Interviewer: The target is a NUDIX hydrolase from Nocardia: MTQQHGEQRWIAHALPIRTGRVLLLHRNPHGELGDLWDIPGGSVGPGETPAQTARREVNEETGLDVMVADELTHFVGPDGDGDGGSDIHTVTFVCFENALDRDVSLTTAEHYEYGWMTYAEAVHIPLVWHVRRTLDHAESLGLLS

The starting design is a 67-residue minibinder: NELKEKLLKALEYALKVIERLEKRIEKAKESGGEDSPEEIERLLRIIERIMEFMERHIERYEEKEKQ

Structure prediction before any mutation:
């Protein structure tokens, strides 16, 4: 990861879409975001672009192999300490699977169930804040129907 | 044939999404340029990737049918 500004943090997510349904992961009940529904993702580390991170994280967390299409949403907010602090970039890439029939395998303890959900189903469960906004945008583009 | 049915469903979805994205792009151009050129380019790249998705899966299906 080569930073344009050395003080910025990037968290990259994948939004895998399977014929109008999106993959959602149920976070385990402990911790700050416990029990909310999320999408695959993680911190962008040295040597990766955000798109590379999104592809890697979906594979690590779900076993899926995806083609990253492009950035769908990008939120920027403060990361603490005022003037010397960095912004947090929360980005999500829409992704499509390289195989049509691969099963999801939850390989970490971070999530304990998953679902391929329509937009109508997803708006009735407790979503991480940026996931909800990302799904609203994806729906507005016709990706979820 | 379940694999064929899954492919056809995926292709039908992909074509509908491409059509919706193309309409969104045309609407953005008609609004007098207020929409971000960057957003239009992003939508075009998503269309391109969806086309690659379709092509790749058709090729894979045809390879399996030869087996």
């Amino acid at each position: 990861m080569t930073q344009q500004h050395g003080e910025q943090r990037w968290i990259a997510h994948a939004l895998p879409i399977r014929t109008g349904r999106v993959l959602l992961l149920h976070r385990n009940p402990h911790g700050e975001l416990g029990d909310l529904w999320d999408i695959p993702g993680g911190s962008v580390g040295p040597g990766e672009t955000p798109a590379q991170t999104a592809r890697r994280e979906v594979n690590e967390e779900t076993g899926l192999d995806v083609m990253v299409a492009d950035e769908l949403t990008h939120f920027v907010g403060p990361d603490g300490d005022g003037d010397g602090g960095s912004d947090i970039h929360t980005v999500t890439f829409v992704c499509f699977e390289n195989a049509l029939d691969r099963d999801v395998s939850l390989t970490t303890a971070e999530h304990y169930e998953y679902g391929w959900m329509t937009y109508a189903e997803a708006v009735h469960i407790p979503l991480v804040w940026h996931v909800r906004r990302t799904l609203d945008h994806a729906e507005s583009l016709g990706l979820l129907s | 044939n379940e694999l064929k049915e899954k492919l056809l469903k995926a292709l039908e979805y992909a074509l509908k999404v491409i059509e919706r994205l193309e309409k969104r792009i045309e609407k953005a151009k008609e609004s007098g340029g207020e929409d971000s050129p960057e957003e239009i380019e992003r939508l075009l790249r998503i269309i391109e990737r969806i086309m690659e998705f379709m092509e790749r899966h058709i090729e894979r299906y045809e390879e399996k049918e030869k087996q």

How does it sit on the target?

Designer: Every structure and outcome here is predicted by computation, not measured. Two binder helices lie across a patch of target strands and loops. On the first, Tyr13 lies against the target's Ile17, Thr19 and Gly20, while Leu7 meets target Leu100. On the second, Ile46, Ile50 and Phe53 cover the target's hydrophobic Val94 and Phe96. Around them, binder Arg20, Arg45 and His57 are among those making polar contacts. This design is our first reference.

Interviewer: What does the swap Y13A do?

Designer: The mutant ranks far worse. Alanine still reaches the target's Thr19, but loses Ile17, Gly20 and the tyrosine's hydrogen bond to the backbone of target Leu143. Binder Arg20 also loses its hydrogen bond to target Gly142. A methyl group seems too small to bridge these parts of the target, so Tyr13 stays.

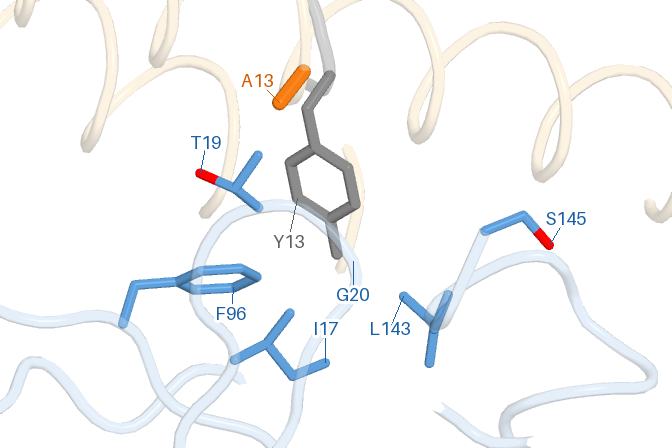
Y13A, with the old side chain gray, the new one orange, and target residues including Ile17, Thr19, Gly20 and Leu143 blue. Only one of the repeated predictions is pictured each time, with dashes for its possible hydrogen bonds; the discussion ignores those that don't recur across predictions.

Interviewer: And I50V, on the second helix?

Designer: It also ranks far worse. Binder Ile50 rests on target Phe96, and although valine is only one carbon smaller, the mutant has no reliable placement on the target. That carbon may be needed for a snug fit against the ring.

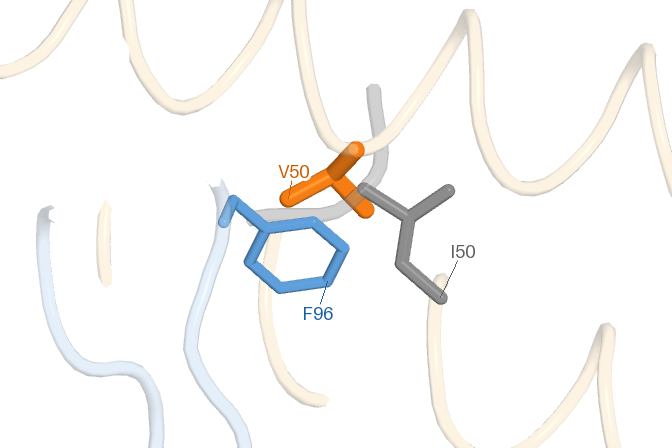
I50V beside the target's Phe96.

Interviewer: How does R42F fare?

Designer: Worse than the reference. Binder Arg42 lies against the target's acidic Asp70 and Glu71. With phenylalanine, the binder sits differently and the new ring meets target Met67. A positive, polar side chain probably suits that acidic loop better.

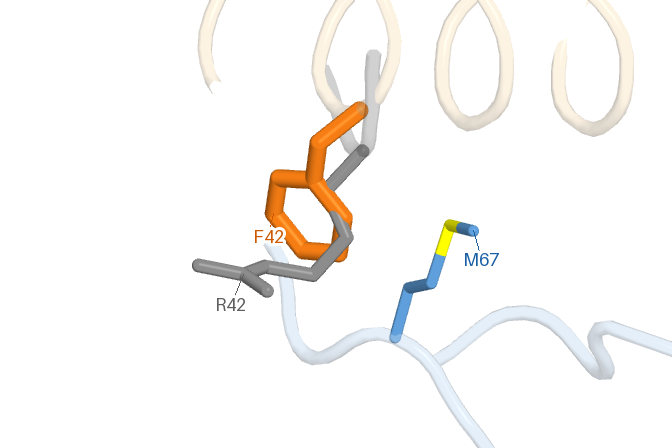
R42F near target Met67, with the old binder laid onto the new pose.

Interviewer: What about L7W?

Designer: That ranks far worse. Tryptophan touches target Leu100 just as leucine does, but further along the helix, binder Val17 loses contact with target Leu143. The bulky ring may nudge the helix, though the contacts hardly explain so large a drop.

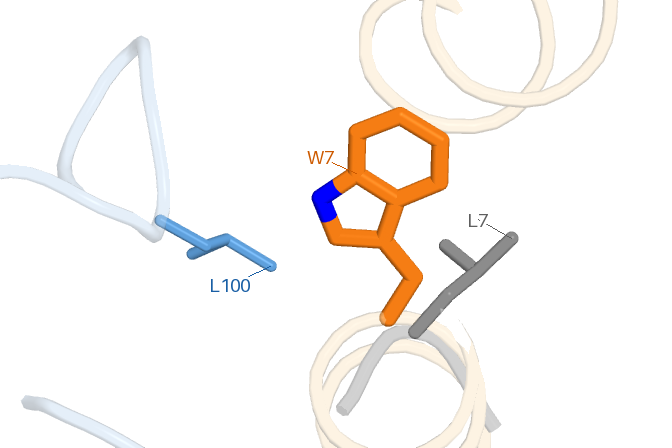
L7W next to the target's Leu100.

Interviewer: What happens with V17A?

Designer: This mutant ranks better and becomes the reference. Valine presses against target Leu143, whereas alanine only grazes it and Gly142. The contacts offer no clear reason for the gain. Alanine favors helices, and its small size may let the target's tail settle more comfortably.

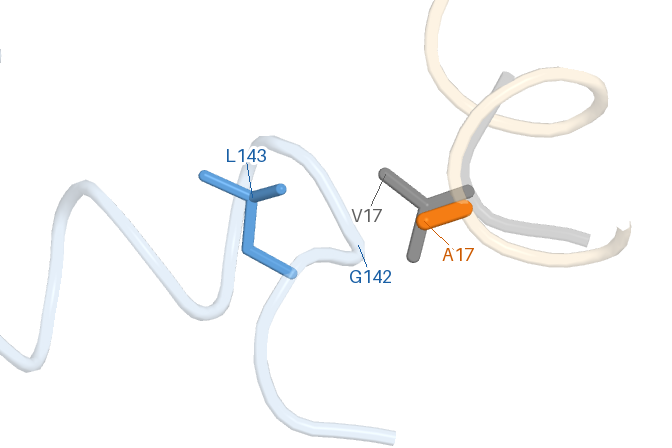
V17A with target residues Gly142 and Leu143.

Interviewer: And I46P/R60A together?

Designer: The pair ranks far worse. In the reference, binder Ile46 touches the target's Asp70 and Val94, and binder Arg60 hydrogen-bonds to the backbone of target Asn98. No dependable arrangement emerges for the mutant. Proline in mid-helix is the natural suspect, since it breaks backbone hydrogen bonding, but neither swap is seen alone.

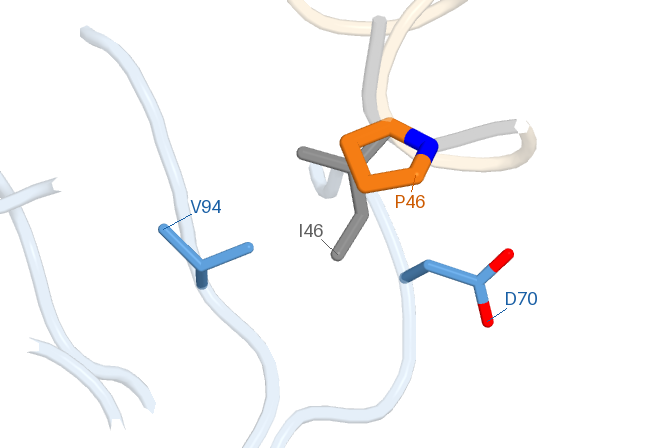
I46P near target Asp70 and Val94, with the mutant laid onto the earlier design's pose.

Interviewer: Where does A10L rank?

Designer: Far worse than the reference. Both side chains touch target Leu100, but with leucine the binder shifts, and its Tyr13 comes away from the target's Ile17, Thr19 and Gly20. There appears to be little spare room here, so added bulk costs contacts elsewhere.

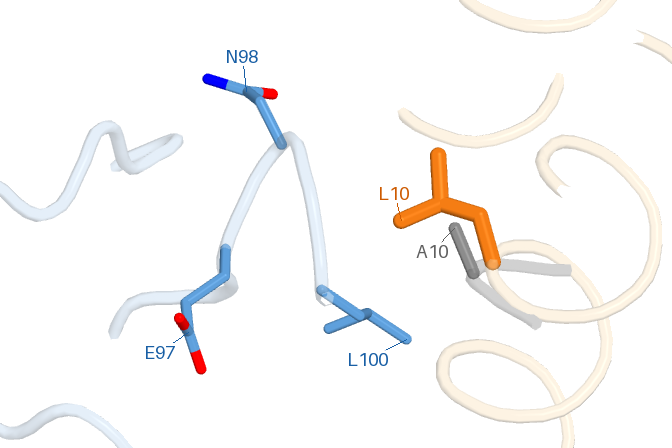
A10L by target Glu97, Asn98 and Leu100, with the old binder laid onto the new pose.

Interviewer: What does R49L do?

Designer: It ranks better. In the reference, binder Arg49 touches only target Ala69. Leucine spreads across the target's Met67, Val68, Ala69, Val94 and Phe96, although binder Ile46 lets go of target Asp70. Covering more of this nonpolar patch plausibly accounts for the gain. The reference now carries V17A/R49L.

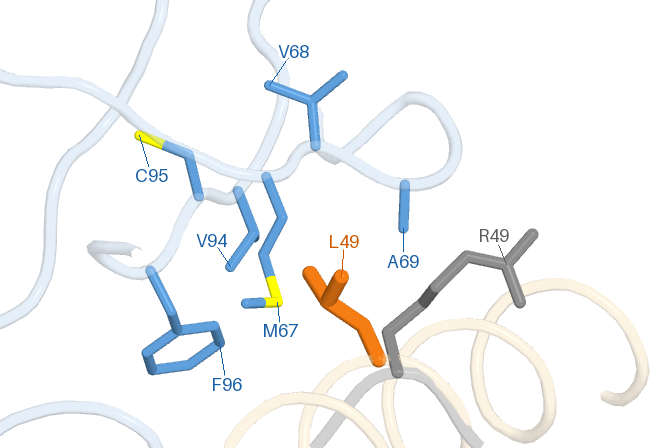
R49L among target residues including Met67, Val68, Ala69, Val94 and Phe96.

Interviewer: How about Y13L?

Designer: The ranking is far worse. Binder Tyr13 now touches the target's Ile17, Thr19, Gly20, Phe96 and Leu143, and still hydrogen-bonds to the Leu143 backbone. With leucine, where the binder sits is uncertain. Being hydrophobic is apparently not enough at this position.

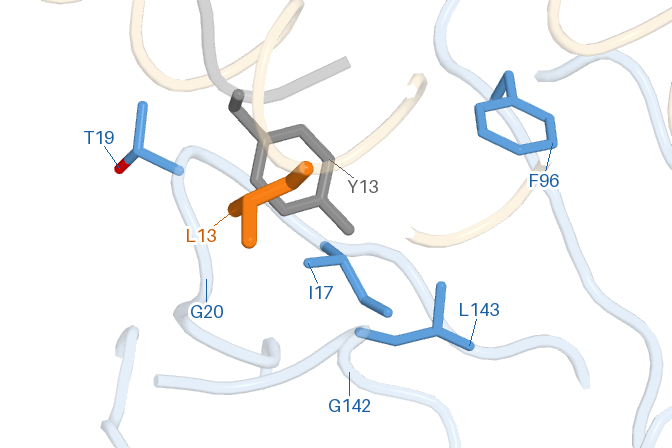
Y13L with target residues including Ile17, Thr19, Gly20, Phe96 and Leu143.

Interviewer: And F53V/R60Y together?

Designer: They rank better, and both join the reference. At binder position 53, valine keeps the contact with target Phe96 and trades Leu100 for Met67. At position 60, arginine's hydrogen bond to target Asn98 gives way to a tyrosine that lies along the target's Ala99, Leu100 and Asp101 and hydrogen-bonds to Asp101. Binder Leu3 and Lys6 also reach that loop, while binder His57 loses some contact with it and Tyr13 leaves target Ile17. The new ring may take over covering the loop, but neither swap can be credited separately.

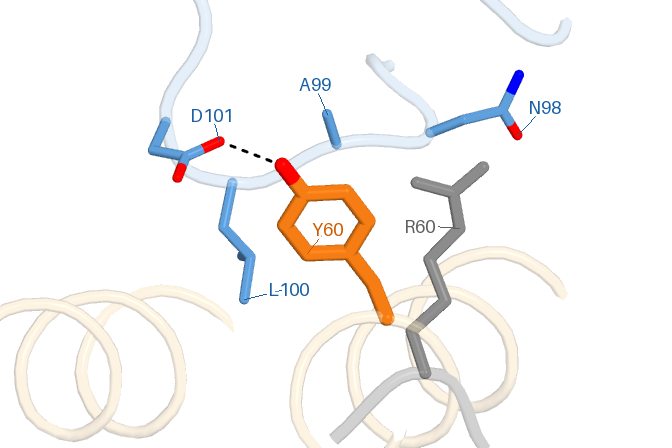
R60Y alongside the target's Asn98, Ala99, Leu100 and Asp101.

Interviewer: What comes of R45H?

Designer: It ranks about the same. Binder Arg45 forms a salt bridge with target Asp70, and histidine stays against that residue with a hydrogen bond instead. Either polar contact seems to serve. The reference keeps arginine.

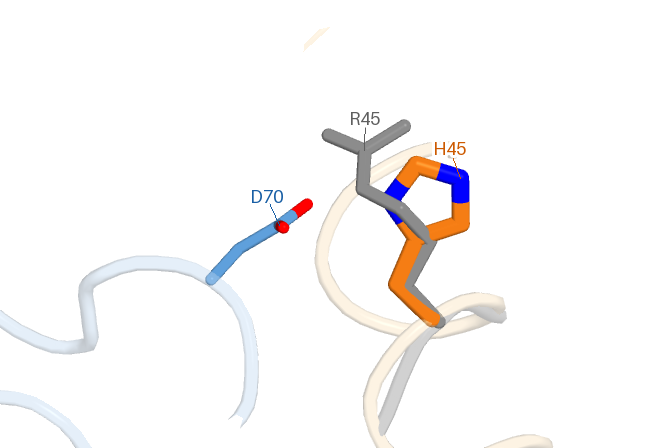
R45H beside the target's Asp70.

Interviewer: How does Y13N compare?

Designer: It ranks far worse. Asparagine touches only target Thr19, giving up Gly20, Phe96 and Leu143 along with the backbone hydrogen bond. Its amide can donate such a bond, but is probably too short to reach.

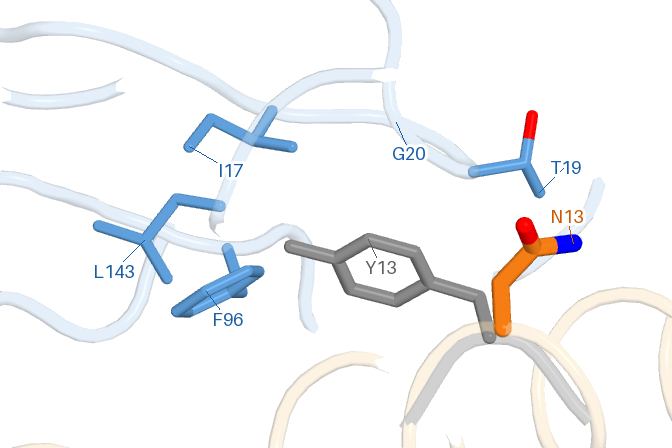
Y13N amid target Ile17, Thr19, Gly20, Phe96 and Leu143.

Interviewer: And Y13I?

Designer: This one ranks far worse too. Isoleucine likewise keeps only target Thr19, and binder Lys6 loses contact with target Leu100. Taken with alanine, leucine and asparagine, this suggests the site needs tyrosine's long, flat, hydroxyl-tipped shape. None of these mutants separates the ring's contribution from the hydroxyl's.

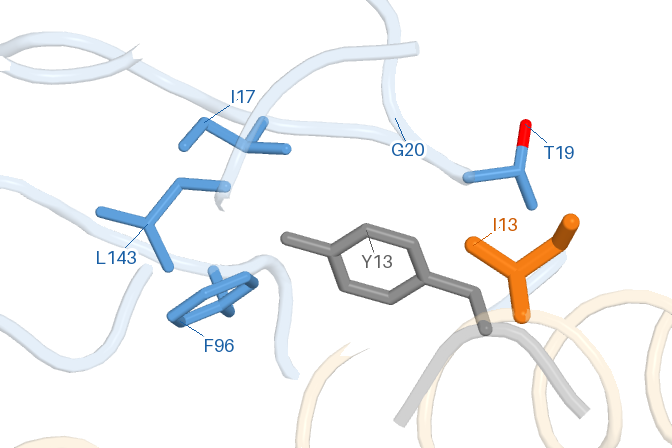
Y13I with the target's Ile17, Thr19, Gly20, Phe96 and Leu143.

Interviewer: What about L49Q?

Designer: The ranking is essentially unchanged. Glutamine keeps target Ala69 and gives up leucine's contacts with Met67, Val68 and Phe96. In exchange it hydrogen-bonds to the backbone of target Asp70, and binder Arg42 gains a bond to the backbone of target Leu72. The polar gains may offset the lost packing. Leucine stays in the reference.

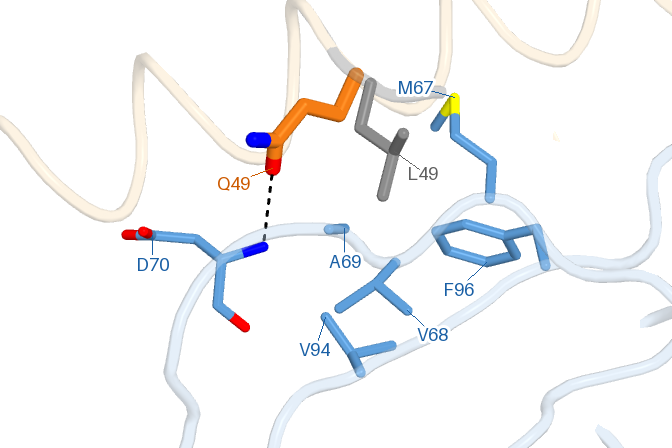
L49Q near target residues including Met67, Val68, Ala69, Asp70 and Phe96.

Interviewer: What happens with L21R?

Designer: That mutant ranks far worse. Binder Leu21 only brushes the target's Leu141 and Leu143, yet with arginine the prediction cannot place the binder with confidence. A long, charged side chain may be unwelcome beside those leucines, or may disturb the binder's own helices. Light contact does not mean a position is free to change.

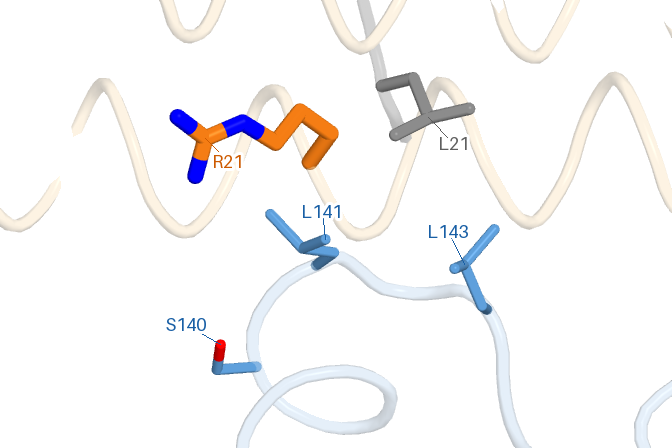
L21R by the target's Ser140, Leu141 and Leu143.

Interviewer: And L49R, which restores the starting residue?

Designer: It ranks about level with the reference, which keeps leucine. Arginine touches the target's Met67 and Ala69 but not Val68 or Phe96, and binder Ile46 regains target Asp70. So leucine's earlier advantage does not show in this background. Perhaps, with F53V/R60Y present and binder Val53 also covering target Met67, the interface depends less on position 49.

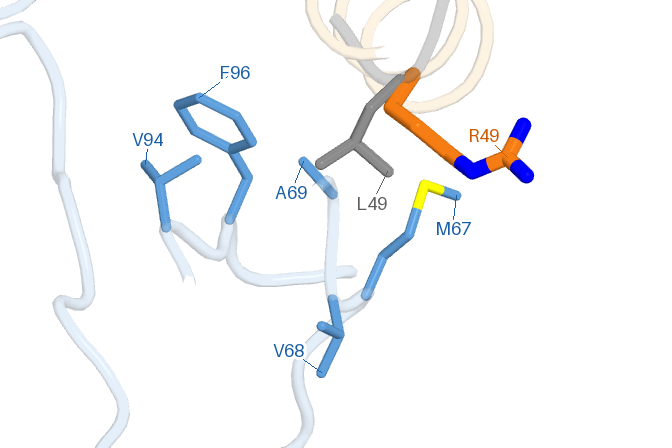
L49R with target Met67, Val68, Ala69, Val94 and Phe96.

Interviewer: Which design ranks best overall?

Designer: The one carrying V17A/R49L/F53V/R60Y. It ranks far better than the start, and its interface is predicted with confidence.

Its sequence is: NELKEKLLKALEYALKAIERLEKRIEKAKESGGEDSPEEIERLLRIIELIMEVMERHIEYYEEKEKQ

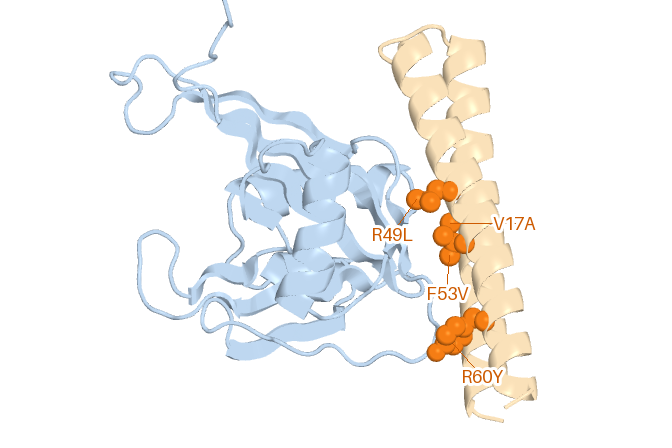
The whole final complex, with the target pale blue, the binder pale orange and the side chains that differ from the start as orange spheres.

Interviewer: So what does this target want from a binder?

Designer: The predictions favor tyrosine at binder position 13, spanning the target's Thr19, Gly20 and Phe96 and hydrogen-bonding to the Leu143 backbone. They favor hydrophobic cover for the target's Met67, Val94 and Phe96, supplied by binder Ile46, Leu49, Ile50 and Val53, with isoleucine much preferred to valine at 50. Val53 is favored as a pair with Tyr60, which lies along the target loop from Ala99 to Asp101.

Binder positions 10 and 17 do better with alanine than with the larger residues compared. There is latitude at 45, where arginine or histidine can engage target Asp70, and at 49, where leucine, glutamine and arginine rank alike in the final background. The predictions argue against added bulk at binder positions 7 and 10 near target Leu100, arginine at 21, phenylalanine at 42 beside the target's acidic loop, and probably proline within the second helix.